# Substitutions in a nanobody against a Rhodococcus DUF3558 protein

The target is a DUF3558 family protein from Rhodococcus gannanensis, possibly a single domain of it.

Target sequence: MVAGFVFTSVLLVGCGTETVSGEAVGAPESASAGSGPFDGCVGIPDEALAAAGLDPTKKAPDEESGTLGWTICTVEGDGVYLMIAGTDMTLDGVRADSLTIDHRDVEVAGRLAVQHRRLYDTVEESCILAFGSAQGVTMLRLDAKLSNSDPGDLCLSLSDRAVGLVPYLPS

Starting nanobody: EVQLVESGGGLVQAGESLRLSCAASGSDPYISFGGWYRQPPGKQREGVAAITASDQQEYAESVKGRFAISKANAKNTVYLQMNSLRPEDTAVYYCKVTSITATYWGQGTQVTVSS

In silico complex, binder last:
């Protein structure tokens, strides 16, 4: 008897029948919808990662982050790491986080994102784009590798890379 | 305020080993990135080793094969095992730990390698 809206946020439909318990039917939708934060290792095709200048053969999940409410995938690229992190936070929570700075609303591939950086990092060390959805927030964080002696402004680099990734993020 | 506490530095002879530890005070930071940097006397700070949330590791060329970075999230700790130390490894070593959205830096620990 939980909140009917949450139950029916199933919005599936206008059907509104209580029989969501029709268990045999719902299997495939559990991929990322409502079952947990977005998993970038699964939800983004290798070809899209490659087109964004990343190496999908150097893609790996963090097996431990789920116990903290985060689903994390890290992908290496030339001179950079991309972290794709899903969580059930809100964009307002991202804007209110005092451990990050330089919050700016930007548009990437037609989607609103909150661009920001971690307190104590320069723009040559990292940049973050946070995207909101019904499932929570997905963060794309670009970090420069130690070997990258002249990374430039990572927020510009991240925005360019993200254009082809955004279509695969939850909406 | 969260602070990183480095330990394990000191004076050693060339060829010996040290293990640096960097523990976050408090119960909170998940380690999405861990790194060790060093500042040799009279030089700018340089990267030594890094480890990602997914345990991908990177090393400066001058330390490959001799140093190993690791992390233990249950202890909120990043480690640097330094083997076959050389006088040119003498520096103040700083650790960096990143949660998902925040970065923390240690105050540094001195490592001195005598010949």

All structures and effects on binding here come from computational prediction, and none is measured. Numbering runs sequentially along each chain rather than by an antibody scheme.

The starting design lays CDR2 against the target's strands, with S54 hydrogen bonding to target A60 and T74, and E58 to target Y81, L146 and S147. In CDR1, Y30 rests on target S65, L68 and I72. In CDR3, I100 and T101 meet target W70, I72 and M139, while K96 forms salt bridges with target D121 and E125. Substitutions always refer to the binder, and each step is compared with the working design, the best so far.

## Step 1: A53->N + Q56->L + E58->D + T103->A

This variant is a poorer predicted binder and is set aside. N53 adds a hydrogen bond to target D62, but L56 cannot make glutamine's bonds to the backbone of target K58 and T74. D58 loses target Y81, and A103 lacks the hydroxyl that bonded to target R118 and D121. The net loss of polar contacts is a plausible cause.

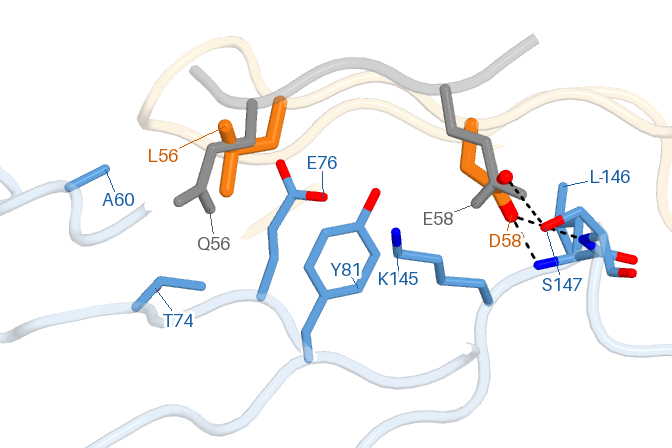
E58->D and Q56->L near target T74, E76, Y81 and L146, with old side chains in gray, new ones in orange and target residues in blue. Here and below, any dashes link polar atoms that lie close in one sampled model; the discussion ignores those that don't recur across predictions.

## Step 2: I100->V

Predicted binding is about the same, so I100 stays. Valine keeps target W70 and the backbone hydrogen bond to target R141, while exchanging target I72 for M83. One hydrophobic contact apparently substitutes for another.

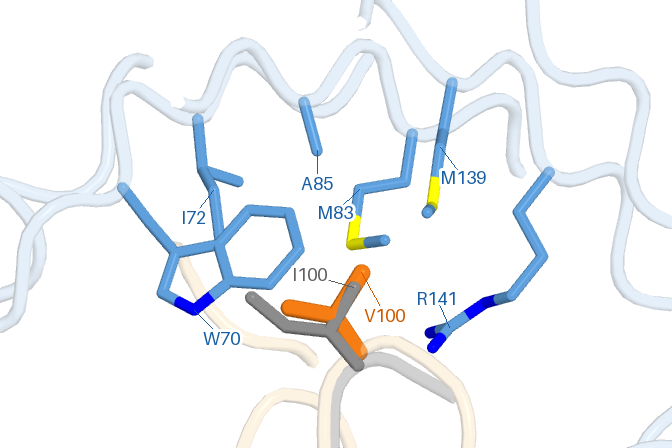
I100->V among target W70, I72, M83 and R141.

## Step 3: S32->V + Q56->F + I100->F + T101->M

The result is a better predicted binder and becomes the working design. F56 gives up glutamine's hydrogen bonds but spreads across target K58, K59, A60, T74 and E76. F100 adds target S65 and L68, and the longer M101 reaches beyond target M139 to W70, M89 and D97. V32 trades a hydrogen bond to target R141 for contact with I72. Broader nonpolar coverage probably outweighs the lost bonds, though no single substitution can be credited.

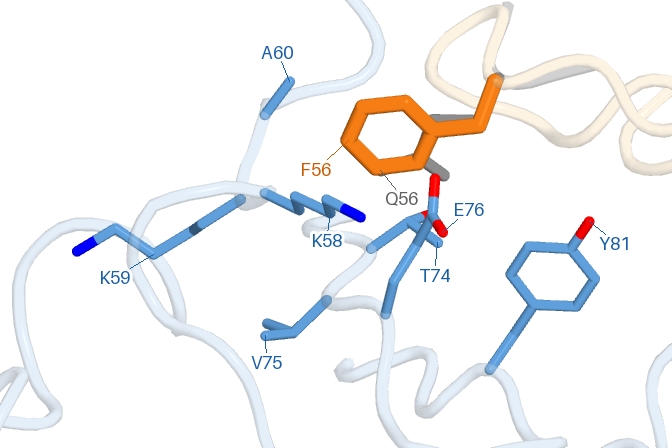
Q56->F beside target K58, K59, A60, T74 and E76.

## Step 4: S54->D + E58->P + A102->P

These three make a far poorer predicted binder and are dropped. No reliable binding arrangement emerges, so only the old contacts offer clues. Aspartate cannot donate hydrogen bonds as the S54 hydroxyl can near target A60 and T74, and it brings negative charge toward target D62. Proline removes the carboxylate of E58, and either proline could distort the backbone.

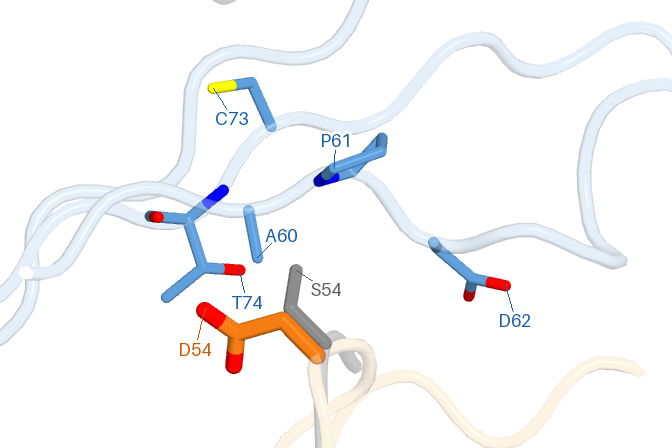
S54->D near target A60, D62 and T74, with the variant overlaid on the earlier design's pose.

## Step 5: Y30->N + S54->D + A102->I + T103->S

A far poorer predicted binder results, and the working design stands. Again the nanobody cannot be placed with confidence. Y30 had covered target E64, S65 and L68, which the smaller asparagine might not manage. S54->D is shared with step 4, making it a suspect without isolating it.

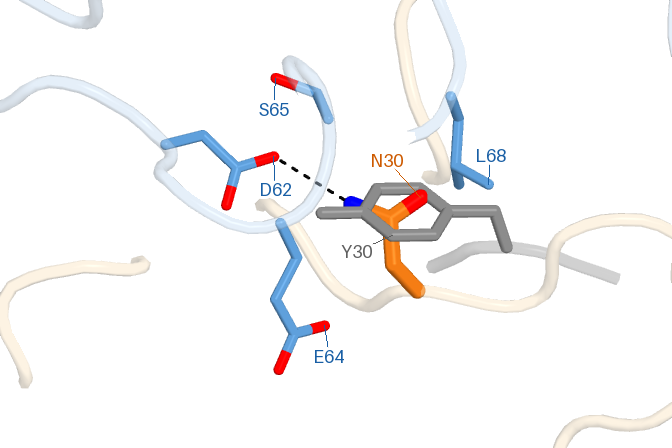
Y30->N beside target D62, E64, S65 and L68.

## Step 6: Y30->P + A53->G + A102->S

This combination is a better predicted binder and is carried forward. P30 loses tyrosine's hydrogen bonds but sits against target S65, L68 and now W70. G53 only grazes target D62, and S102 keeps target L99. Nearby, binder V32 and T52 both gain target M83. Proline's compact ring and the room left by glycine may let the loops settle closer to this hydrophobic surface.

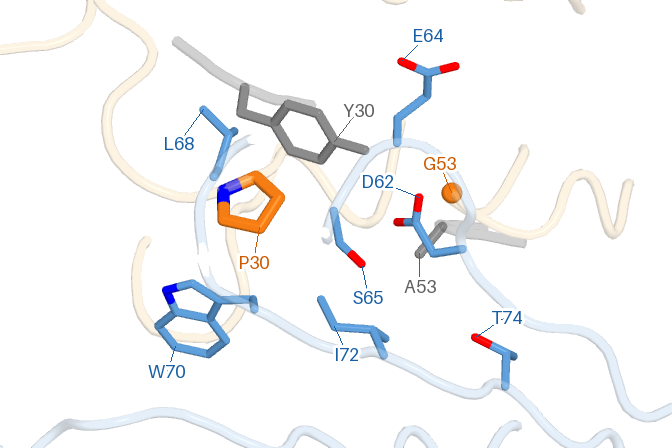
Y30->P and A53->G near target D62, S65, L68 and W70.

## Step 7: D28->E + T52->I + S54->H + E58->V

The variant is a far poorer predicted binder and is not kept. Its placement is too uncertain to read new contacts. S54 had fitted against the backbone of target A60, P61 and D62, where histidine may be too bulky. Valine cannot reproduce the hydrogen bonds of the E58 side chain, and I52 adds bulk beside target Y81 and M83.

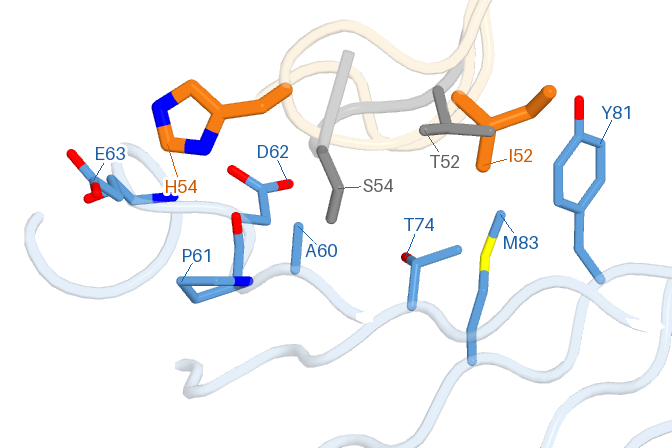
S54->H and T52->I near target A60, D62, Y81 and M83, with the variant overlaid on the earlier design's pose.

## Step 8: P30->T + F56->Y + E58->R + F100->Y

Here too the predicted binder is far poorer, and it is discarded. The nanobody docks differently: Y56 moves to the patch around target W70 and M139, R58 pairs with target D88, and Y100 lands on target Y81. T30 has no stable partner. These new contacts belong to a less favorable arrangement, and reversing the charge at 58 may help dislodge the original one.

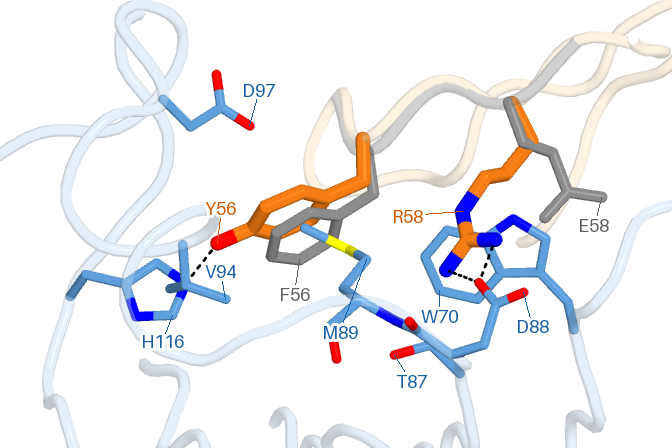
F56->Y and E58->R near target W70, D88, M89 and H116, with the earlier binder overlaid on the variant's pose.

## Step 9: P29->Q

This single substitution gives a better predicted binder and joins the working design. P29 scarcely reached target L68, whereas Q29 lies against target W70. Elsewhere, binder K96 recovers its salt bridge to target D121, and binder Y104 meets target L99. The gain may come from glutamine's reach, from a freer CDR1 backbone, or both.

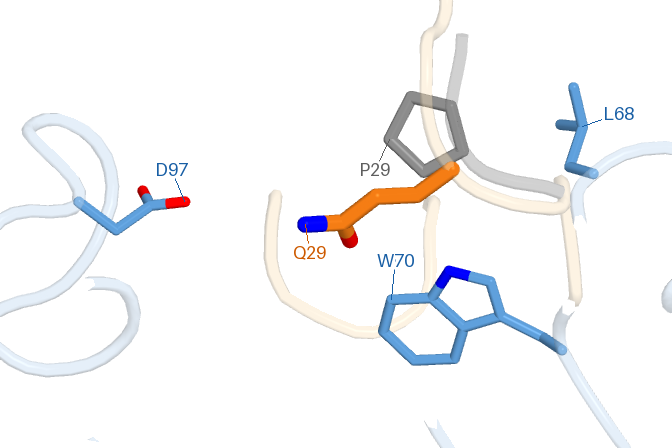
P29->Q near target L68, W70 and D97.

## Step 10: S54->F + E58->S + S99->Q + F100->E

Together these yield a far poorer predicted binder, so none is retained. The binding arrangement changes, with F54 taking over the patch of target W70, M83, A85 and M139 that F100 had filled. Q99 and E100 make no lasting contact, and S58 ends up at target L68. The patch seems to prefer an aromatic ring to a carboxylate, even when another loop supplies it.

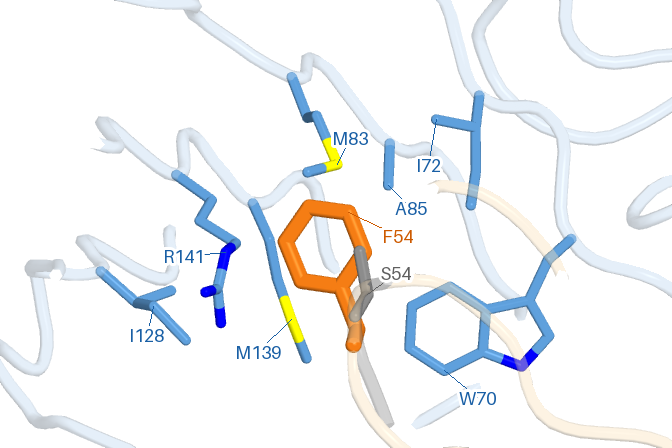
S54->F among target W70, I72, M83, M139 and R141, with the earlier binder overlaid on the variant's pose.

## Step 11: F33->M + Q57->T + E58->D

The predicted binder is neither clearly better nor poorer, and the working design is unchanged. M33 gains target Y81 and D143, while T57 stays peripheral. D58 loses the hydrogen bond to target Y81 but holds L146 and S147. Binder Y37 gains a bond to target E125 as K96 loses target D121, so the changes appear to balance.

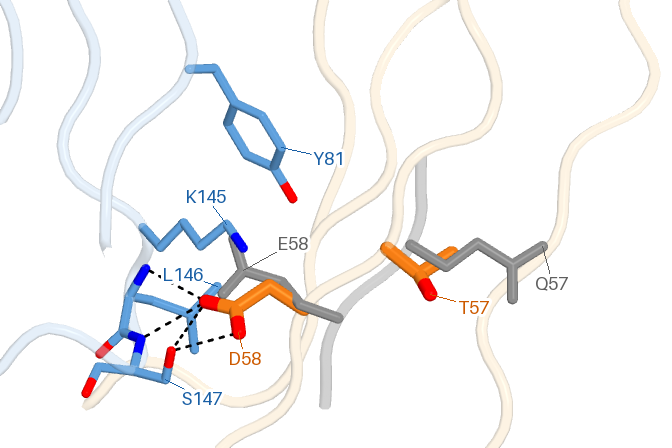
E58->D and Q57->T beside target Y81, K145, L146 and S147.

## Step 12: V32->L + S99->D + F100->Y + S102->Y

This set is a far poorer predicted binder and is left behind. With no dependable pose, any explanation is tentative. V32 and F100 both touched target M83, so enlarging both may crowd the site, and Y100 would bring a hydroxyl into mostly nonpolar surroundings.

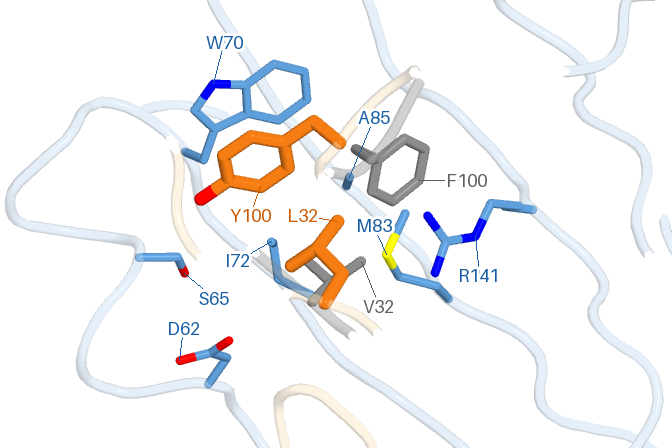
F100->Y and V32->L near target W70, I72, M83 and R141.

## Step 13: E58->D

Alone, this leaves predicted binding essentially unchanged, and E58 is kept. The shorter aspartate again gives up target Y81 but bonds to target L146 and S147. The Y81 bond therefore looks dispensable, and this substitution is unlikely to explain step 1 by itself.

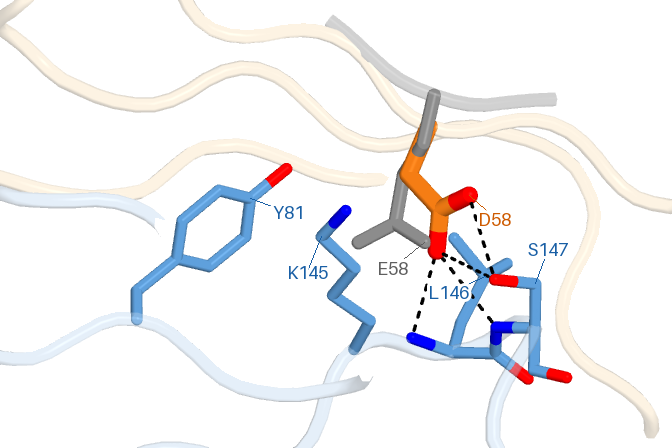
E58->D beside target Y81, K145, L146 and S147.

## Step 14: S27->A + P30->L + I31->P + F100->I

The outcome is a far poorer predicted binder, which is not adopted. L30 merely brushes the target helix at S65 and L68, and both it and Q29 lose target W70. I100 keeps its backbone bond to target R141 but no longer covers M139. A reshaped CDR1 and a smaller side chain at 100 may both contribute.

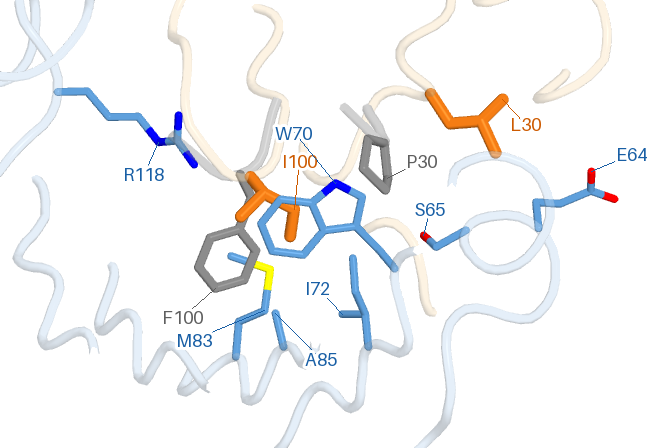
F100->I and P30->L near target S65, W70, I72 and M83.

## Step 15: D28->F + A50->V + E58->W

This variant is a far poorer predicted binder, and the working design stays. F28 remains at the margin, and V50 touches target L146 as alanine did. W58 lies on target L146 and S147 but makes none of glutamate's hydrogen bonds. That is the clearest loss, although crowding by V50 cannot be excluded.

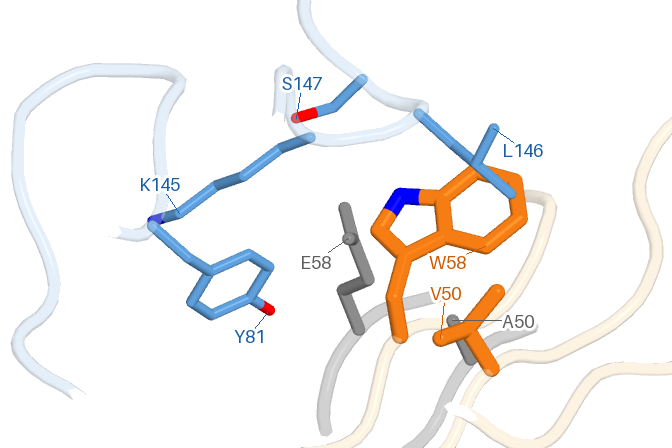
E58->W and A50->V near target Y81, K145, L146 and S147.

## The resulting design

The best design comes from step 9 and carries P29->Q + Y30->P + S32->V + A53->G + Q56->F + I100->F + T101->M + A102->S. It is a far better predicted binder than the start, with a confidently modelled interface.

Final nanobody: EVQLVESGGGLVQAGESLRLSCAASGSDQPIVFGGWYRQPPGKQREGVAAITGSDFQEYAESVKGRFAISKANAKNTVYLQMNSLRPEDTAVYYCKVTSFMSTYWGQGTQVTVSS

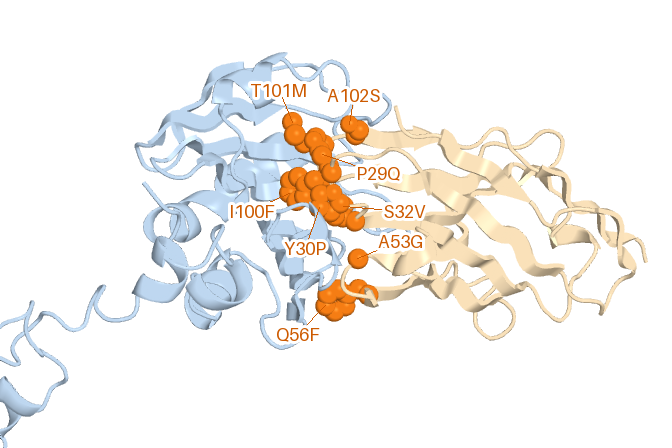
The whole final complex, with the target in pale blue, the binder in pale orange and side chains that differ from the start as orange spheres.

## What this target wants

The predictions favor broad nonpolar coverage of target W70, M83, A85, M89 and M139. Binder F100 and M101 provide most of it, helped by V32, with P30 and Q29 also leaning on target W70. F56 covers a second surface, spanning target K58 to A60, T74 and Y81. Of these choices, only Q29 is tested alone.

They also favor polar anchors around that surface: a small hydroxyl at binder 54 for the backbone of target A60 to D62, and either glutamate or aspartate at binder 58 for target L146 and S147. In CDR3, the best design keeps K96 paired with target D121 and E125, and backbone bonds from binder 99 and 100 to target R141.

The predictions argue against charge or bulk at binder 54, losing the acid at 58, and a hydroxyl or charge at 100. Every variant with such a change is a far poorer predicted binder, but each carries other substitutions too, so these remain cautions drawn from a pattern.